Redesigning a minibinder for an ANTAR domain-containing protein

The target is an ANTAR domain-containing protein from Intrasporangium.

Target sequence: MGTETSGTDDLTRRVDELSAQLALARADIDLLLESSGRTGLRLDANEVEAGRTRGQADSDRERIKLLEDRAVLDRELLAEIRREGVLLEGENRSLHEALQAARAIGAAVGIVMALRGIREVEAFGVLRVASQARNRTLRAVADDVVASGDLSSLPEI

Starting binder: SKEELKEKAIDLLAEAMFSYSQLEDFYNEIKGDPDFKDEAEEAKELMEVLIKIMKELKEVLKELS

Modelled complex:
Amino acid sequence: MGTETSGTDDLTRRVDELSAQLALARADIDLLLESSGRTGLRLDANEVEAGRTRGQADSDRERIKLLEDRAVLDRELLAEIRREGVLLEGENRSLHEALQAARAIGAAVGIVMALRGIREVEAFGVLRVASQARNRTLRAVADDVVASGDLSSLPEI
Amino acid sequence: SKEELKEKAIDLLAEAMFSYSQLEDFYNEIKGDPDFKDEAEEAKELMEVLIKIMKELKEVLKELS
């Protein structure tokens, strides 16, 4: 067909492959996080034991390191986005939209968690089901939840 | 269409970014606990997979701009 069609077909194929890879990774993430929800009770118990006087300095050092590691990873992600240089209307606007959408998804998940009393994995699943059921993007569903501050935009379970 | 593909790529990138943050929080909670060494390694491997997916989506968005 035309060269124009060939270039778009290649990008479509790449996006479809990435969608499939993300779906597989997402399934593995869900399994990992759900199994560790059970383990989370055990982790809390271990933390109490490790809070004995002898281990307190090591526990404080680990907490500081976790906060530092998170701050470094946050800076690395932002630096990767900013490495494109000057914000351009096309490329950098799309990356900014994705970052803002991810933040909206996180906020919506928090609202669902709070109002339905469910864990983050389940709350994210609610948003994905709503997105699929209504043929809307995750960011559109999340934006509705954040804007309303309630669950009226989500299907009943 | 090119605009539909761009929208799909942005949505996938947002999902990947959220998933990365979720894994990052989990990893930071359990890393250094020998009882959860296998889980921490799996989380790290999945984070690396997500970074690759995000980088490839970024390249797609660059080509669509």

All structures and outcomes here are computed predictions, and none has been checked by experiment.

The first step tests L5T+E42L, and the predicted effect on binding is neutral. Near the start of the binder's first helix, L5 lies against target L11, T12 and V15. Threonine gives up L11 but hydrogen bonds to T12, plausibly an even trade. On the second helix, leucine meets target L32 just as glutamate did. The starting binder remains the parent sequence.

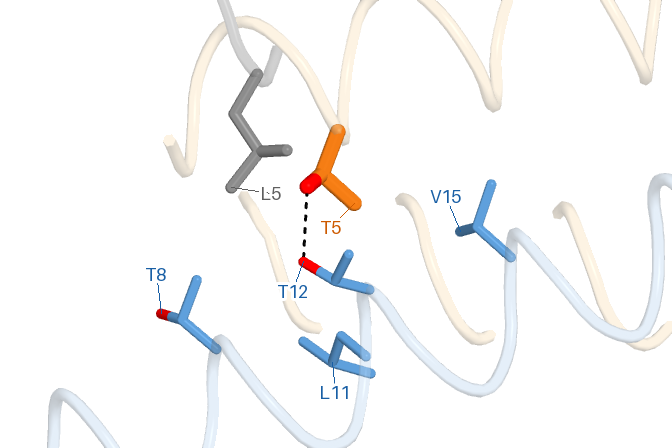
L5T beside target L11, T12 and V15, with the old side chain gray, the new one orange and target residues blue. In every panel, a dashed line is a polar contact in that particular model; a bond that most other predictions lack is treated as absent in the text.

Swapping in L12I+E42F is expected to leave an equally good binder. Isoleucine keeps the leucine's contacts with target S19 and L22, while F42 reaches target D28 as well as L32. The extra surface brings no evident benefit, and neither replacement is kept.

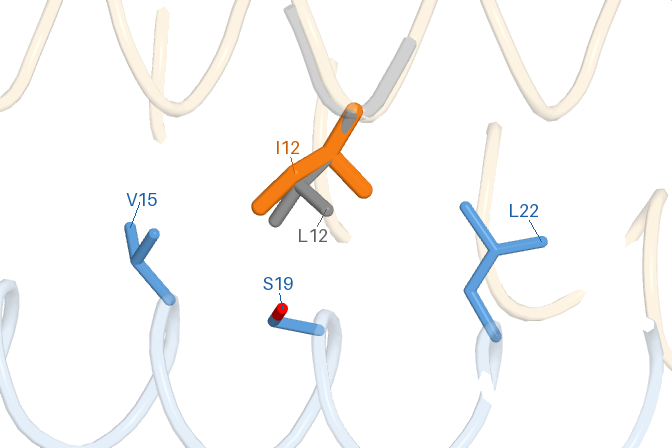
L12I with target V15, S19 and L22.

Once Q22N+F26M+K31F+D33E is introduced, the modelled interaction stays about as strong. Binder Q22 hydrogen bonds to target R26 and E120, and the shorter asparagine holds only the E120 bond. Methionine covers the same target L32, L33 and S36 as F26. The pose shifts, with F31 and E33 finding target R63 and L43, so gains may offset losses. The parent sequence stands.

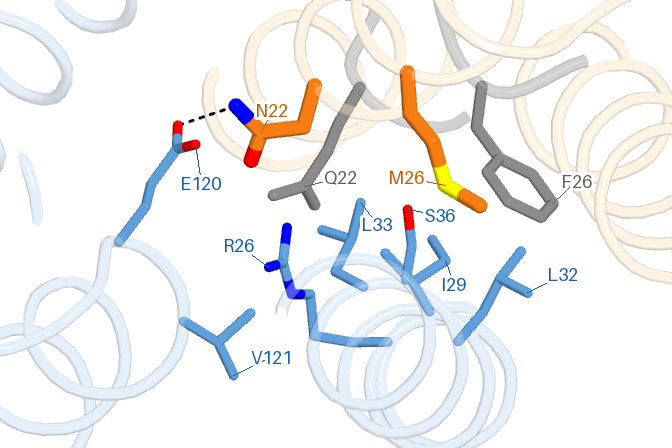
Q22N and F26M near target R26, L32, L33, S36 and E120.

If you make F18S+G32S+A43E+V60F, predicted binding goes down. Binder F18, in the middle of the first helix, spreads over target I105, G106, V109 and F124. Serine is small and polar, and loses G106 and V109. E43 settles against target L32, F60 adds target V15, and S32 in the loop makes no lasting contact. The pose also moves. Uncovering the hydrophobic patch is a likely cost, though the replacements cannot be separated.

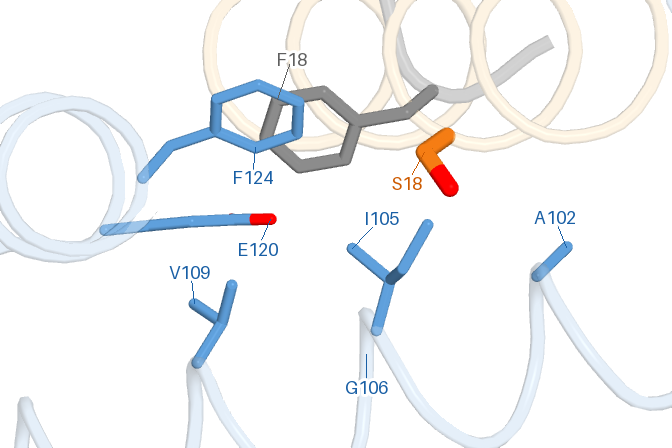
S18 in place of F18, facing target I105, G106, V109 and F124.

Next to the parent sequence, the M17I+E24Q variant is predicted to bind better. Binder M17 touches target A98 and L99; isoleucine keeps both and adds L77, I81 and A102, so a compact, branched side chain seems to suit this nonpolar site. E24Q removes a negative charge that sat close to target D74, and binder Y20 gains a hydrogen bond to target E80. Better packing and less repulsion could both contribute. This variant becomes the parent sequence.

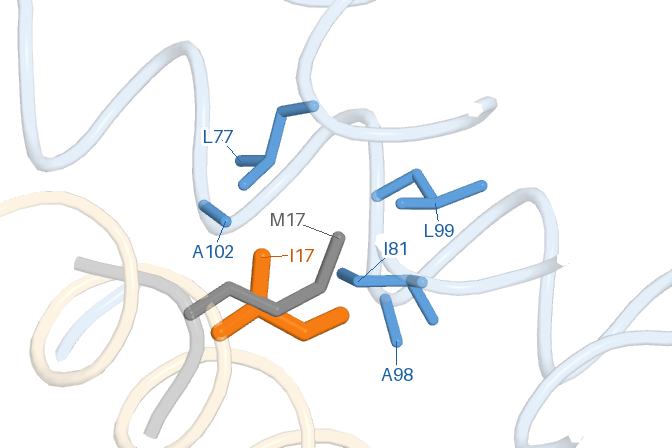
M17I among target L77, I81, A98, L99 and A102.

The computed binding call for I10M+Q22M is a loss. M10 contacts target S94, E97 and A98, as isoleucine did. M22 still lies against target L33 and E120 but cannot make the glutamine's hydrogen bond to target R26. A nonpolar side chain between charged partners is the more visible problem, although the extra flexibility at position 10 may also count.

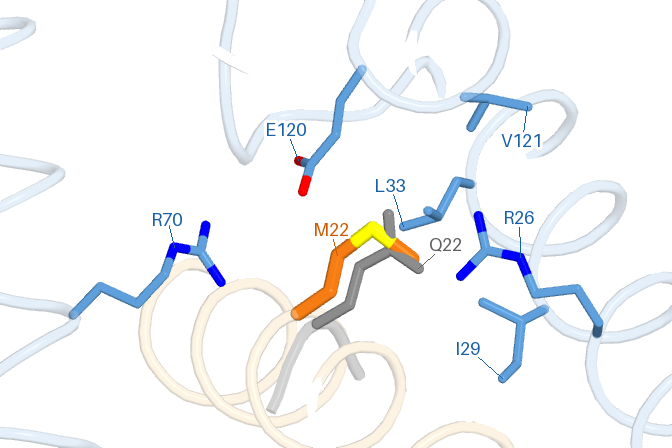
Q22M beside target R26, L33 and E120.

K8R+F18M+F26Y+E56Y is evaluated next, and the prediction for binding is unfavorable. R8 preserves the salt bridge to target D16, and Y26 and Y56 keep their predecessors' partners. The clearest change is at binder position 18, where methionine gains target A102 but loses V109. Binder I17 also slips off target I81 and L99. Hydrophobicity alone may not substitute for a flat ring at 18.

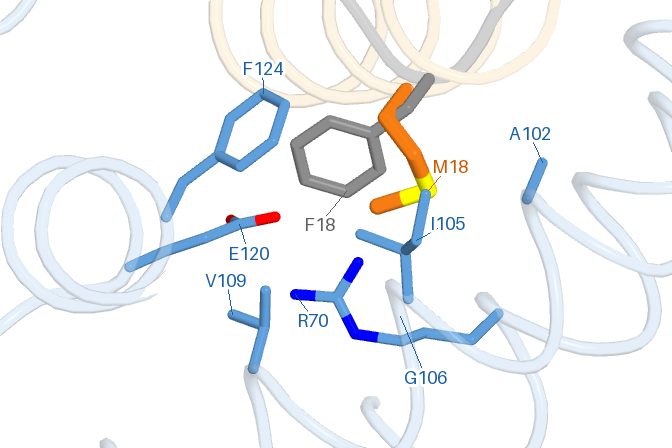
F18M with target A102, I105, G106, V109 and F124.

Swapping in L12I+F18L+E42W+L61D is predicted to give a weaker binder. Like serine, leucine at 18 reaches only target I105 and F124. I12 retains its contacts and was tolerated earlier, and W42 spreads over target D28, L31 and L32. Near the binder's C terminus, D61 trades nonpolar packing on target S94 for a hydrogen bond. That trade may hurt, but every variant so far without the ring at 18 has fared worse.

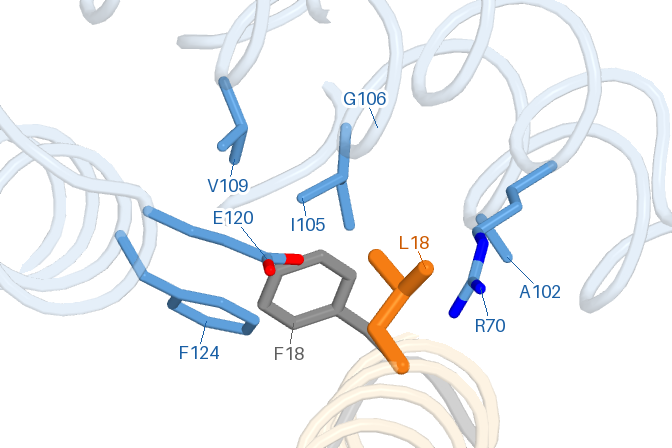
F18L facing target I105, G106, V109 and F124.

Once K8Q+L50N+L57Q+L61K is introduced, the predicted interaction weakens sharply. Q8 loses the salt bridge to target D16. On the second helix, Q57 only grazes target L18, where leucine rested firmly; N50 stays marginal, and K61 hydrogen bonds to target S94. Making three leucines polar probably erodes the helix's hydrophobic face and may also loosen the binder's own core.

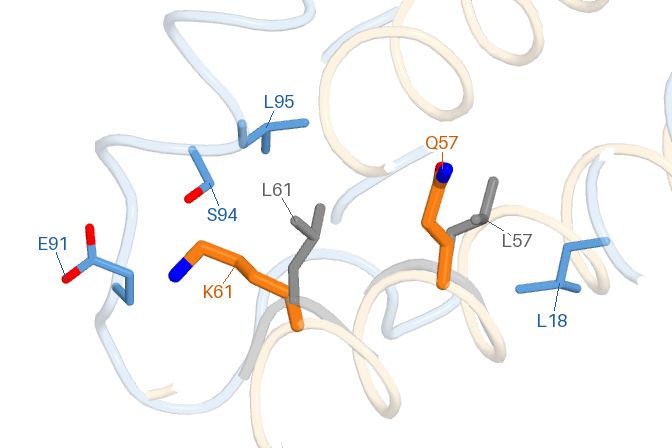
L61K and L57Q near target S94 and L18.

If you make L12M+L13F+E15L+V49L, computed binding stays roughly put. M12 extends to target V15 and L18, F13 adds target I81, and L49 remains at the fringe. Meanwhile L15 loses the glutamate's contact with target L138, and binder D11 exchanges its hydrogen bond to the L138 backbone for a salt bridge with target R139. The changes may cancel, and the parent sequence is retained.

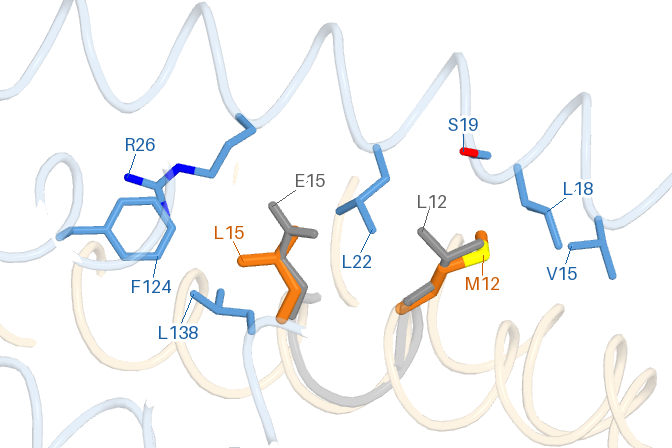
E15L and L12M with target V15, L18, S19, L22, F124 and L138.

Compared with the parent sequence, A43N+I53M+L57R+L64P is predicted to bind far worse. The variant cannot be placed reliably on the target, so its contacts are unknown. In the parent sequence, I53 lies on target Q21 and L22, L57 on target L18, and L64 on target L11. Putting a charge into this nonpolar stripe and a proline at the helix end could each disrupt it.

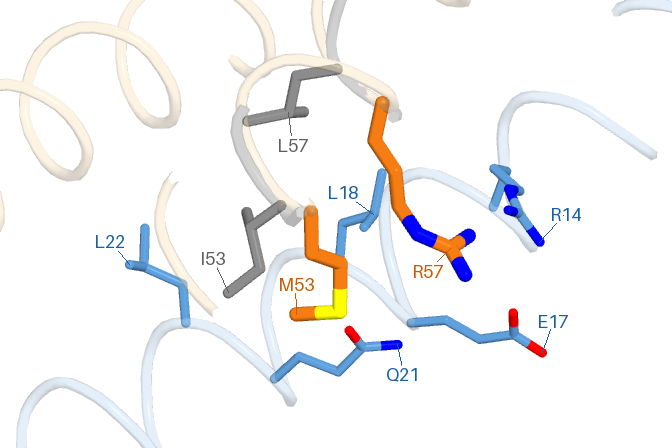
I53M and L57R, laid onto the parent sequence's pose, near target L18, Q21 and L22.

The predicted binding call for Q22L+F36N+L50M+I53T is a large loss. The binder adopts a different pose, with L22 against target E120, V121 and F124 and no hydrogen bond to target R26. T53 no longer holds target Q21 and L22, M50 meets target L22, and loop position 36 stays out of contact. Removing a polar anchor and a hydrophobic one together may leave too little to fix the original orientation.

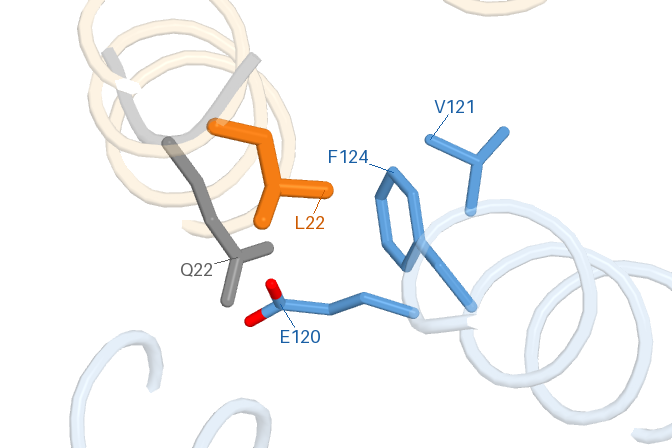
Q22L by target E120, V121 and F124, with the old binder laid onto the new pose.

The step to I10W+L13E+Q22P+E63G draws an unfavorable prediction for binding. In a shifted pose, W10 and E13 leave the surface around target A98 for target R75 and L78. P22 loses the hydrogen bond to target R26 and probably strains the first helix, while G63 hardly reaches target L11. Binder D11 also lets go of target T137 and the L138 backbone. Bulk and charge may both be poor fits beside A98.

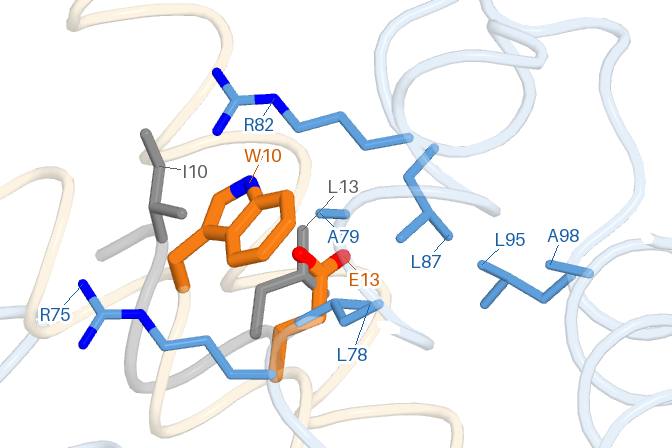
I10W and L13E with target R75, L78, L95 and A98.

Swapping in L12F+I17D is expected to weaken the binder's hold on the target. F12 keeps target S19 and L22 and adds V15, but D17 retains only target A102 from the isoleucine's broad hydrophobic site. The pose shifts, and binder K8 loses its salt bridge to target D16. The cost of placing a carboxylate among nonpolar side chains is the likeliest explanation.

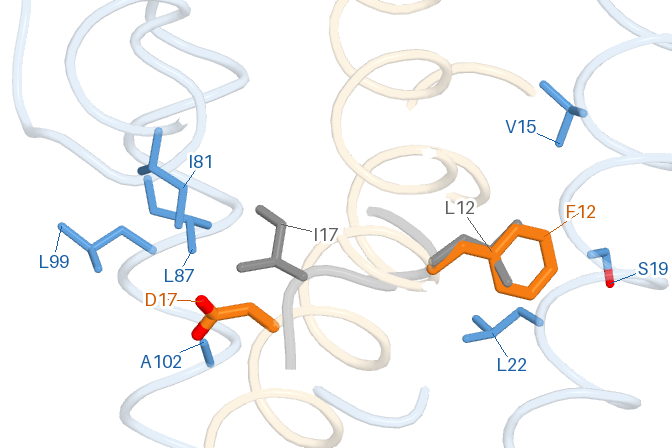
I17D and L12F with target V15, S19, L22, I81, L99 and A102.

Once K8R+Y20H+K55R+V60I is introduced, the modelled interaction strengthens. R8 keeps the bridge to target D16. H20 moves from target L77 and E80 to D74, and R55 leaves the region of target E84 to form a salt bridge with E80. I60 covers target L11 and V15 as well as R14, and binder S21 gains a hydrogen bond to the backbone of target R70. K8R also appeared in a losing set, and F60 reached the same residues in another, so no single replacement earns the credit. All four enter the parent sequence.

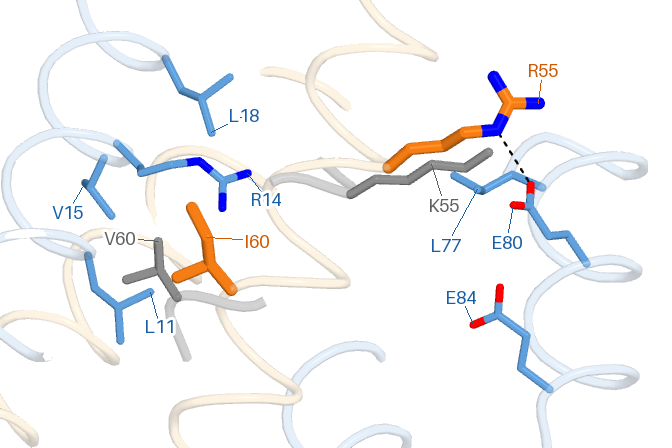
V60I and K55R with target L11, R14, V15 and E80.

If you make Q22N+L61V+E63Q+L64I, predicted binding drops steeply. N22 hydrogen bonds to target R70 but loses both R26 and E120, and binder S21 loses its bonds to the target backbone. V61 and Q63 keep their partners, whereas I64 pulls back from target L11. Q22N was tolerated earlier, when it held E120, so its cost may depend on context, or the C-terminal replacements may be responsible.

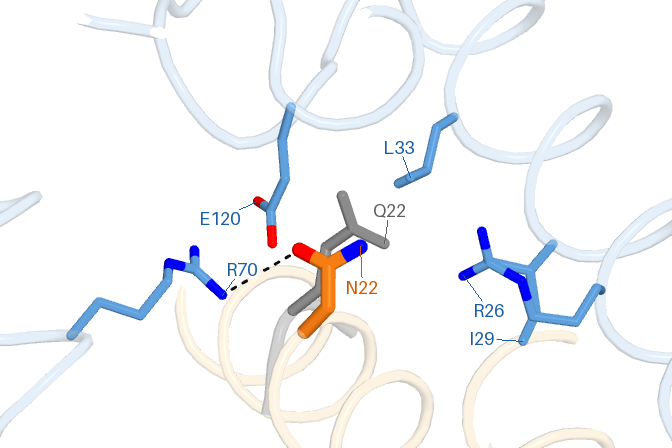
Q22N near target R26, L33, R70 and E120.

Next to the parent sequence, I53M+S65G is computed to bind much worse. M53 touches the same target L18, Q21 and L22 as isoleucine, and the terminal serine had little contact to lose. Farther away, binder I17 loses target L73 and S21 loses its bond to the R70 backbone. The local contacts do not explain so large a drop, though every variant replacing I53 has done badly.

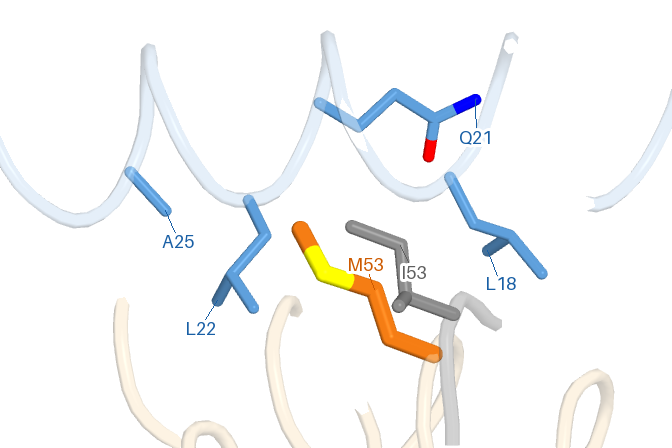
I53M against target L18, Q21 and L22.

The modelled binding call for F18Y+K58L+E59W+K62R is a gain. Tyrosine keeps the ring's packing on target I105, G106, V109 and F124, and its hydroxyl adds a hydrogen bond to target E120. On the second helix, L58 gives up a salt bridge to target E84 but adds L95 to its contacts with I81 and E91. W59 removes a negative charge near target E84 and lies on R83, while R62 meets target L88 and forms a salt bridge with E91. Each could help, and together they become the new parent sequence.

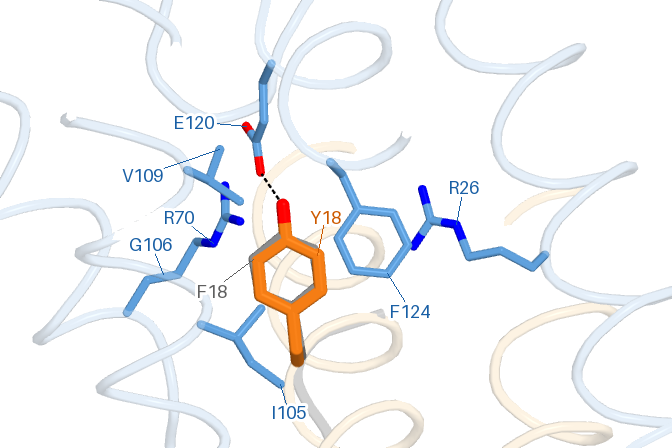
F18Y with target I105, G106, V109, E120 and F124.

Evaluating F26N+E29R+L46G+E56A gives a neutral prediction for binding. N26 keeps only target L33, R29 and G46 make no lasting contact, and A56 loses the salt bridge to target R14. Binder D25 regains a bridge to target R70, but that hardly explains such tolerance; these positions may simply contribute little. The replacements are not kept.

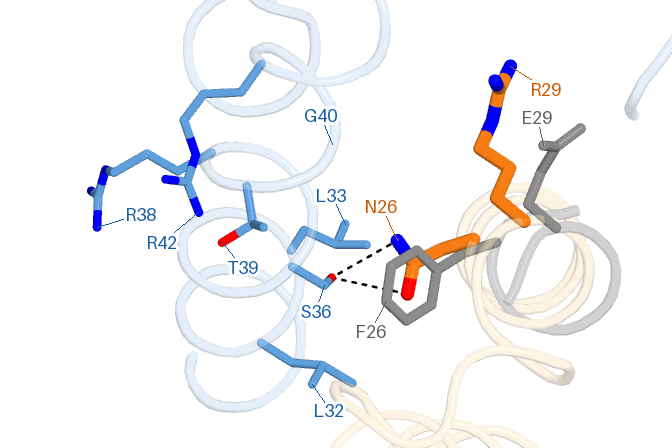
F26N and E29R near target L32, L33, S36 and R38.

The best design overall carries K8R+M17I+F18Y+Y20H+E24Q+K55R+K58L+E59W+V60I+K62R. It is predicted to bind far better than the starting binder, through a confidently modelled interface.

Final binder: SKEELKERAIDLLAEAIYSHSQLQDFYNEIKGDPDFKDEAEEAKELMEVLIKIMRELLWILRELS

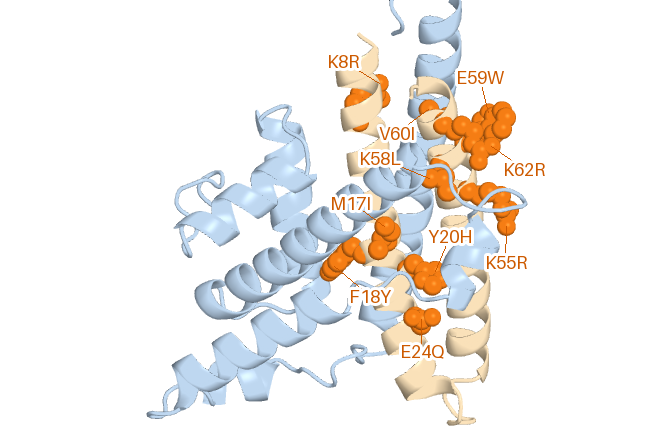
The final complex, with the target pale blue, the binder pale orange and side chains that differ from the start as orange spheres.

For this target, the predictions favor a hydrophobic center on the binder's first helix: isoleucine at 17 against target A98, L99 and A102, and an aromatic ring at 18 over target I105, G106, V109 and F124, with tyrosine also reaching E120. Around it, the best design keeps glutamine at 22 for target R26 and E120, a positive charge at 8 for target D16, and aspartate at 11 for the backbone of target L138 and R139.

On the second helix, they favor aliphatic side chains at binder positions 53, 57, 60 and 64 along target L11, V15, L18 and L22, with leucine at 58 and arginine at 62 near target L95 and E91. Binder positions 12, 26, 42 and 46 look more forgiving. The predictions argue against charge at 17, losing the ring at 18, nonpolar residues at 22, polar residues at 57, replacing I53, proline in either helix, and acidic side chains beside target D74 or E84. Because every step combines replacements, these preferences are inferences, firmest where several variants agree.